Interviewer: An arginine projects from a strand of our target, a PAS domain-containing protein from Rhodospirillales, at a site that mixes charged and hydrophobic side chains.

The target sequence is: MFDPKKLKSVKNFELYQYWNQQKGDKLMPARADLDPADLGHLLPNILIHEVQAEPLDFRYRLVGSEIVRHISQNPTGTWMSQIPHQKKPSKLWGFLEDAVMNKQPVIANPPYLGQYKEFKFIEDIILPLSADGKNVNMLFIGVDFLKDHSKLH

The starting minibinder, 84 residues long, is: MKKISKKYIKKHIEKYGGAFDLFLKRLELEGEEKEKVRKRLLEKFAEEFEKRLKKEGIENPEDLPYLTALWIIDKVIEEEEKKR

Structure prediction before any mutation:
């Protein structure tokens, strides 16, 4: 069961609050409910996936600059099924699938495989989006790279 | 309010043309059809870029955050995808 109090990233908590506000009474917001002007300092840490329902797959649509900086590549346009360490079965795939199937936020901690040694872990907040109010067609994801929990005050 | 010409906006946004080229490659478009769709996408992007500048009160196109421009580009691409 999703619990926003388990989020360790201030940025991810802010992103969750924004997502929750924009959905209002709906089950999930649409992408059209989101405005980059509202996101400000969160934008560099944003990732958007397109969700293909059948067969289930995820395509990178927008990758924030902080994410690109950490992984040293921009995977925009690539399907996750074509990425060896991300394709099914992987933990990351499972977290994304959970968000799609349950239509609820998911907190994920994928391993840090980036280039900077001082980072300890990644926290993702995976926020489903729906254009029709029923099916998840995109995932709106905050990705934060954290060094040490004690520095998150 | 600042009067930025549509010609200047179109010139400014040319640096983003590569994003549309990746999309056009995915659609496997070539020749005249590719160029017609590319032109349509750039014209739509220029319109949306201008609307965004006015909405946010930004006078200089260079002051629009790069990631905001990429967000707009992806929305323009999404709208074209829905037609197909």
């Amino acid at each position: 069961m999703f619990d926003p109090k388990k989020l360790k990233s201030v940025k991810n908590f802010e992103l969750y609050q924004y997502w929750n506000q924009q959905k209002g009474d709906k089950l999930m917001p649409a992408r059209a409910d989101l405005d980059p002007a509202d996101l400000g300092h969160l934008l560099p840490n944003i990732l958007i996936h397109e969700v293909q329902a059948e067969p289930l797959d995820f395509r990178y649509r927008l990758v924030g600059s902080e994410i690109v900086r950490h992984i040293s590549q921009n995977p925009t346009g690539t399907w996750m099924s074509q990425i060896p360490h991300q394709k099914k079965p992987s933990k990351l795939w499972g977290f994304l699938e959970d968000a799609v199937m349950n239509k609820q936020p998911v907190i994920a901690n994928p391993p840090y495989l980036g280039q900077y040694k001082e980072f300890k872990f990644i926290e993702d907040i995976i926020l489903p989006l729906s254009a029709d109010g029923k099916n998840v067609n995109m995932l709106f994801i905050g990705v934060d790279f954290l060094k040490d929990h004690s520095k998150l005050h | 309010m600042k009067k930025i010409s549509k010609k200047y906006i179109k010139k400014h946004i040319e640096k983003y043309g590569g994003a549309f080229d990746l999309f056009l490659k995915r659609l496997e478009l070539e020749g005249e059809e590719k160029e017609k769709v590319r032109k349509r996408l750039l014209e739509k992007f220029a319109e949306e870029f201008e609307k965004r500048l006015k909405k946010e009160g930004i006078e200089n196109p260079e002051d629009l955050p790069y990631l905001t421009a990429l967000w707009i580009i992806d929305k323009v691409i999404e709208e074209e995808e829905k037609k197909r």

Designer: That arginine is the target's R61. Every structure and binding outcome we discuss is a computer prediction, with nothing measured. Each step is compared with the reference, the best design so far.

Interviewer: The first mutation is E81->K, in the binder's third helix. E81 forms salt bridges with target R59 and R61, near target E50. Is this variant going to bind worse?

Designer: Yes, far worse, by prediction. No reliable pose emerges. A lysine might suit E50, but it probably turns attraction to both arginines into repulsion.

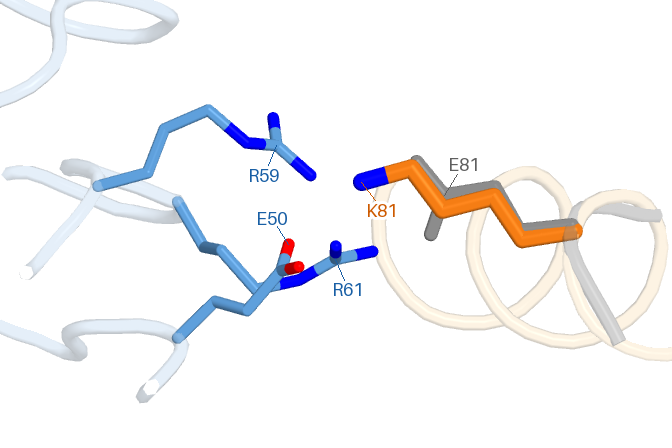
E81->K is overlaid on the earlier pose near target E50, R59 and R61, with the old side chain gray, the new one orange and target residues blue. Here and below, any dashes link polar atoms that lie close in one sampled model; the text goes by what most predictions agree on, which may be fewer bonds.

Interviewer: Binder L67 rests against target L43, P44 and G64, while binder W71 nestles among target L34, P36, L39, L43, I48, L62 and F140. Should I expect L67->Y and W71->D, with E81->L at those arginines, to boost binding?

Designer: No, expect a steep decline. The binder cannot be placed with confidence. Aspartate in a hydrophobic pocket is a plausible cause, but the mutations' effects cannot be separated here.

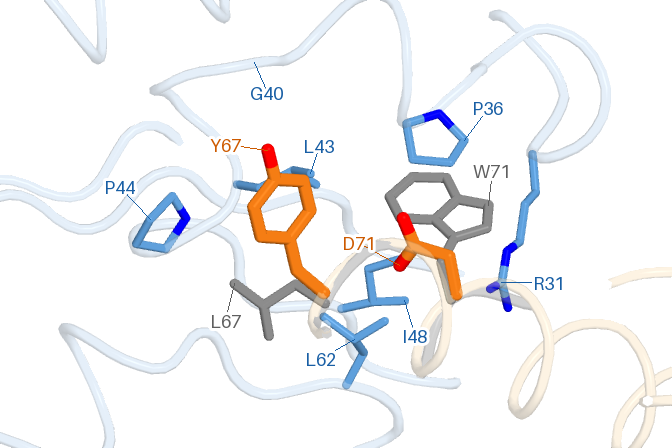
W71->D and L67->Y are overlaid on the earlier pose among target P36, L43, P44, I48 and L62.

Interviewer: R52, in the binder's second helix, makes a salt bridge with target D35. If the binder carried R52->L, would binding get stronger?

Designer: No, it is predicted to weaken instead. The pose is uncertain. Leucine cannot pair with D35, and a greasy side chain may be a poor fit for this polar spot.

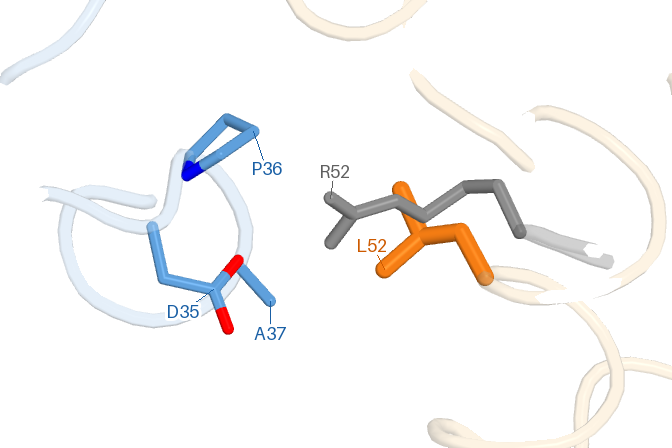
R52->L is shown with target D35, P36 and A37.

Interviewer: Binder R26 lies near the like-charged target R59. Binder D74 forms salt bridges with target R31 and R61, plus a backbone hydrogen bond with R61, and binder E78 pairs with R31. Suppose R26->P, D74->A and E78->N were present. Would this become a poorer binder?

Designer: Yes, a much poorer one in the prediction, with no dependable pose. Two acids facing arginines disappear, and proline may disrupt the first helix. Any of these could contribute.

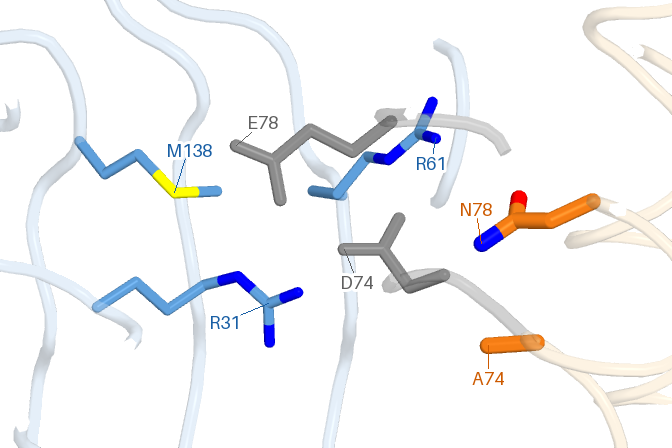
D74->A and E78->N are shown with target R31, R61 and M138.

Interviewer: Now L67->Y alone, where the leucine touches target L43, P44 and G64. Is that variant going to bind worse?

Designer: Yes, predicted binding is worse. Without a trustworthy pose, I can only suggest that the rigid ring fits badly against this target loop.

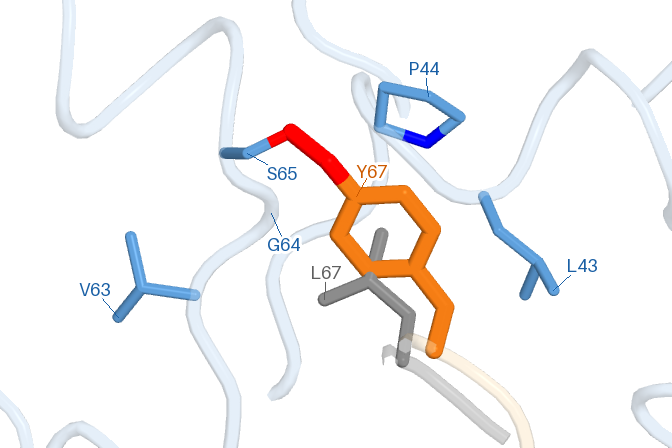
L67->Y is shown beside target L43, P44, G64 and S65.

Interviewer: Should I expect L67->E, replacing the same leucine against the same loop, to boost binding?

Designer: Yes, a large boost is predicted, and this becomes the reference. Glutamate keeps the contacts with target L43, P44 and G64, and adds hydrogen bonds to the backbone and side chain of target S65. Its carbon stem apparently does the leucine's job while its carboxylate anchors the helix.

Elsewhere, binder R52, E56 and P65 now touch target P36, A37 and L43, respectively. Binder W71 loses L43, and binder D74 loses its packing against target R31 and its backbone hydrogen bond with R61.

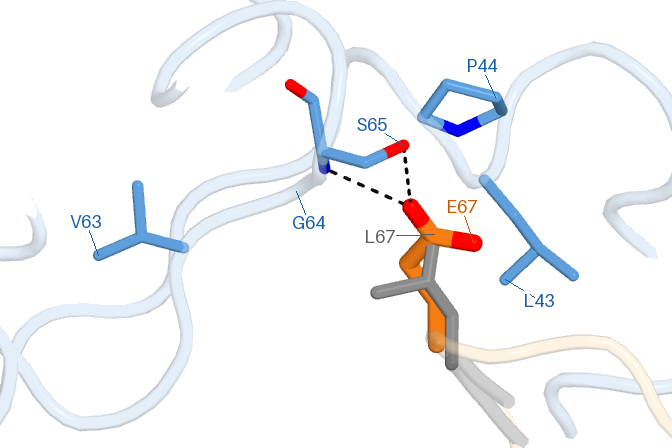
L67->E is shown beside target L43, P44, G64 and S65.

Interviewer: Binder R52 now touches target P36 as well as pairing with D35. If the binder carried R52->E, would binding get stronger?

Designer: No, computed binding stays about the same, so the reference keeps R52. The glutamate sits near the like-charged D35, but binder E78 and E81 gain salt bridges with target R31 and R61, which may compensate. The bridge from position 52 looks dispensable here, so its loss alone may not explain the earlier leucine result.

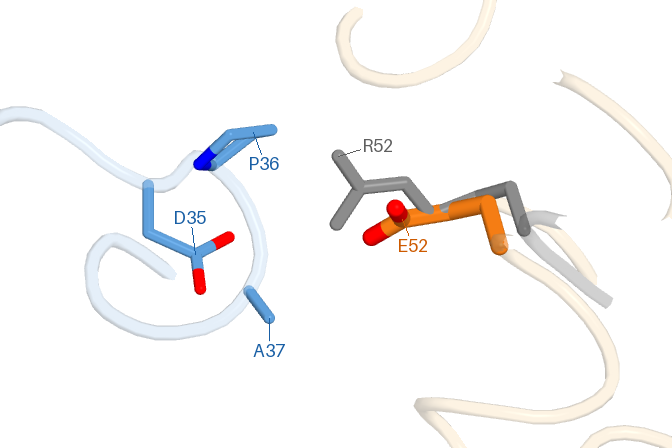
R52->E is shown with target D35, P36 and A37.

Interviewer: Binder E56, also in the second helix, leans on target A37. Suppose E56->R were present. Would this become a poorer binder?

Designer: Yes, a far poorer one is predicted. Arginine still reaches A37. The third helix gains polar contacts with target R31 and R61, while binder P65, E67 and W71 each lose some packing. Another positive charge beside binder R52 and K55 might be unfavorable, but the contacts do not clearly explain so large a drop.

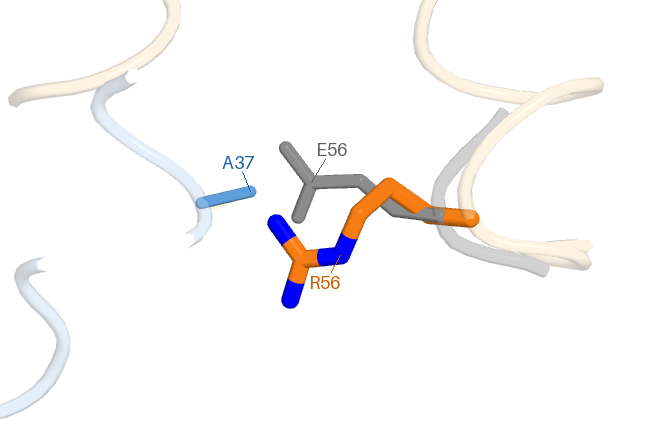
E56->R is shown next to target A37.

Interviewer: In the reference, binder W71 contacts target R31, L34, P36, L39, I48, L62 and F140. Is the W71->Y variant going to bind worse?

Designer: Yes, the prediction is far worse, and no convincing pose remains. Tyrosine is aromatic too, but it probably fills less of the pocket than tryptophan's double ring, and it brings a hydroxyl into nonpolar surroundings.

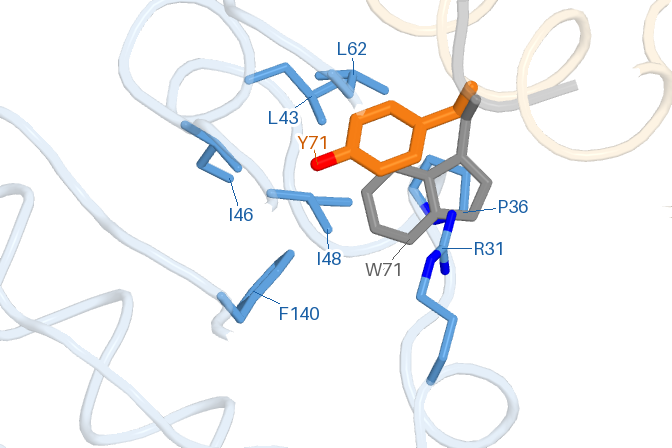
W71->Y is shown among target R31, P36, I48, L62 and F140.

Interviewer: Take R26->W near target R59, W71->F in that pocket, and D74->Q where the aspartate bridges target R31 and R61. Should I expect them to boost binding?

Designer: No, expect a large decline. The binder's placement is again uncertain. A smaller ring and a lost negative charge are both plausible causes, and the bulky residue at 26 could matter too.

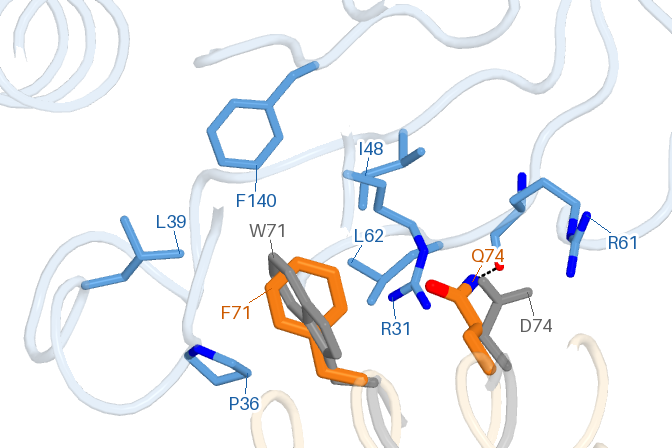
W71->F and D74->Q are shown among target R31, P36, R61, L62 and F140.

Interviewer: T68, in the binder's third helix, sits against target P36. If the binder carried T68->V, would binding get stronger?

Designer: Yes, it is predicted to get stronger, and the mutation joins the reference. Valine keeps the P36 contact and swaps a hydroxyl for a methyl group, which likely suits proline's nonpolar ring. The first helix may also contribute: binder L22 now meets target N74 and T76, and binder F23 meets T76. Binder E56 loses its contact with target A37.

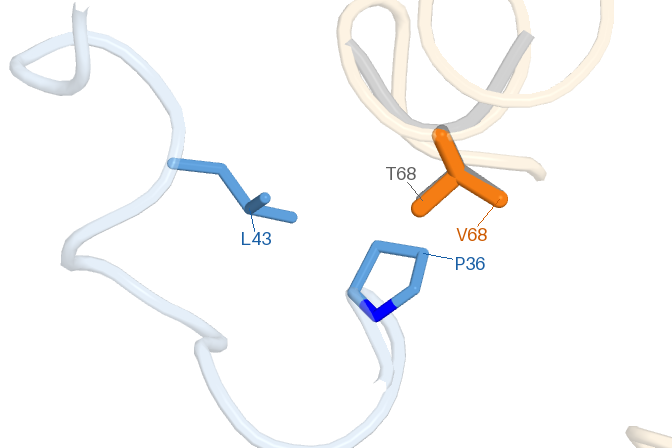
T68->V is shown with target P36 and L43.

Interviewer: So binder F23 touches target T76. Binder K75 has no consistent partner, and binder E78 now pairs with target R61. Suppose F23->Q, K75->E and E78->D were present. Would this become a poorer binder?

Designer: No, a better one by prediction, and all three enter the reference. Q23 keeps T76 and hydrogen-bonds to the backbone of R61. D78 retains the salt bridge and also lies against R61, while E75 only grazes target R31. Binder W71 loses target L39. The new hydrogen bond and a more negative surface near the arginines could both help, but no single mutation can take the credit.

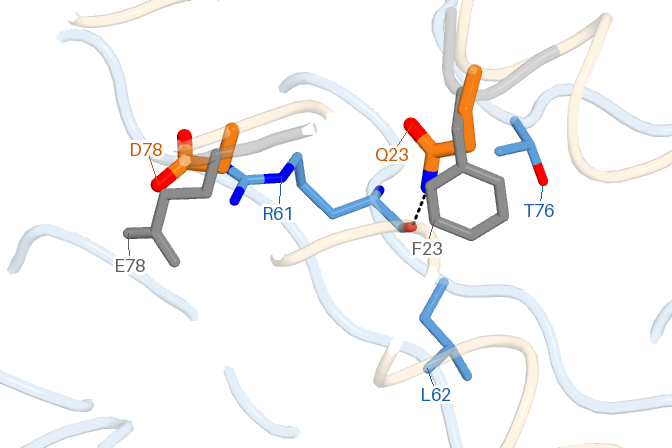
F23->Q and E78->D are shown with target R61, L62 and T76.

Interviewer: Binder Y66 just brushes target S65. Is the Y66->F variant going to bind worse?

Designer: No, it is predicted to bind about equally, and Y66 stays. Phenylalanine makes the same marginal contact, suggesting the hydroxyl adds little at the interface.

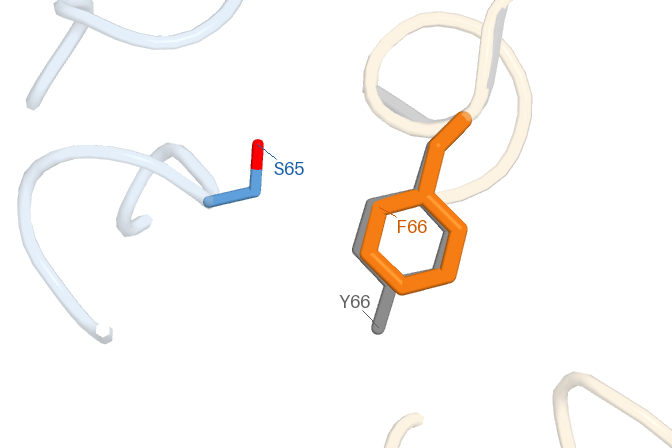
Y66->F is shown next to target S65.

Interviewer: K55, in the binder's second helix, forms a salt bridge with target D35. Should I expect K55->Q to boost binding?

Designer: No, expect essentially no change, so the reference stands. Glutamine finds no lasting target contact. The bridge probably contributes little, as is common for charge pairs exposed to water.

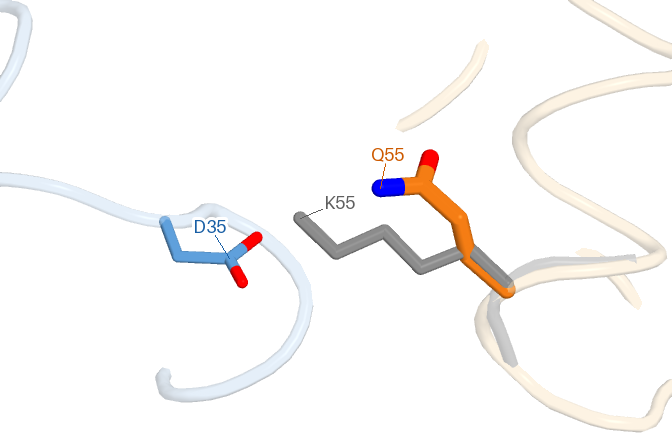
K55->Q is shown next to target D35.

Interviewer: Binder E67 lies along target L43, P44 and G64 and hydrogen-bonds to S65. If the binder carried E67->M, would binding get stronger?

Designer: No, modelled binding weakens instead. Methionine touches target L43, L62 and G64, but the S65 hydrogen bonds vanish. Nearby, binder W71 gains packing while binder P65 and L70 lose some. Together with leucine and tyrosine, this suggests that hydrophobic contact here cannot replace the carboxylate's bonds.

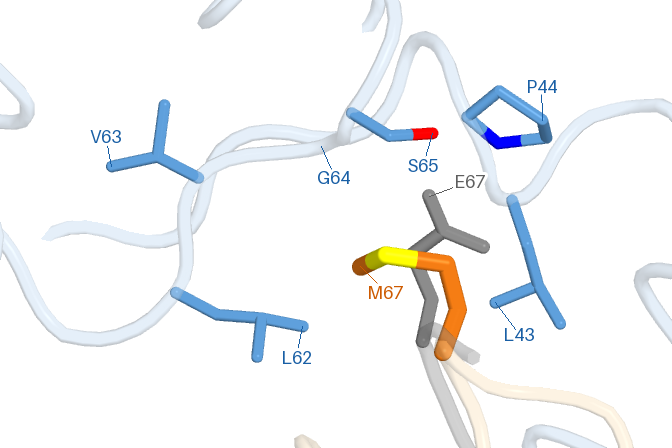
E67->M is shown beside target L43, P44, L62, G64 and S65.

Interviewer: Binder R26 rests against target R59 and R61 despite their shared charge. Binder V68 touches target P36, and binder W71 fills its pocket. Suppose R26->K, V68->I and W71->Y were present. Would this become a poorer binder?

Designer: Yes, a far poorer one is expected. K26 stays near both arginines but rests only against R59, and I68 reaches target A37 and L43 as well as P36. Y71 keeps target R31, P36, I48 and L62 but loses L34, I46 and F140. An underfilled pocket fits the result for W71->Y alone, though the other mutations may contribute.

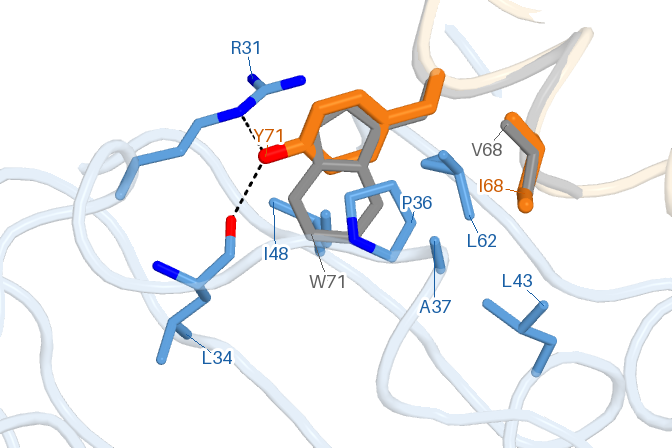
W71->Y and V68->I are shown among target R31, L34, P36, A37, L43, I48 and L62.

Interviewer: Which design ranks best overall?

Designer: The one carrying F23->Q, L67->E, T68->V, K75->E and E78->D. Its predicted binding is far better than the start's, and its interface is modelled with confidence.

Its sequence is: MKKISKKYIKKHIEKYGGAFDLQLKRLELEGEEKEKVRKRLLEKFAEEFEKRLKKEGIENPEDLPYEVALWIIDEVIDEEEKKR

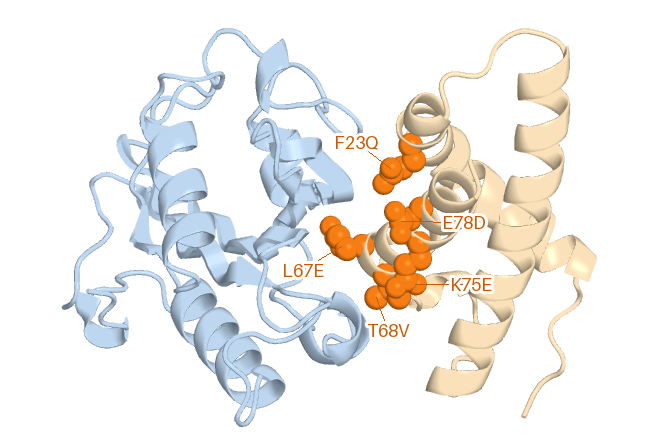
The whole final complex is shown with the target pale blue, the binder pale orange and the side chains that differ from the start as orange spheres.

Interviewer: What does this target want from a binder?

Designer: The predictions favor an interface built on the binder's third helix: tryptophan at 71 to fill the hydrophobic pocket, glutamate at 67 to hydrogen-bond with target S65, and a small nonpolar valine at 68 against target P36. They also favor acids at binder 74, 78 and 81 facing target R31, R59 and R61, and glutamine at binder 23 reaching the R61 backbone, although positions 23, 74 and 78 change only in combinations.

Binder 55 and 66 tolerate the mutations tried, and 52 gives mixed results. The predictions argue against a smaller residue at 71, a hydrophobic or aromatic one at 67, leucine at 52, and a positive charge at 56 or 81.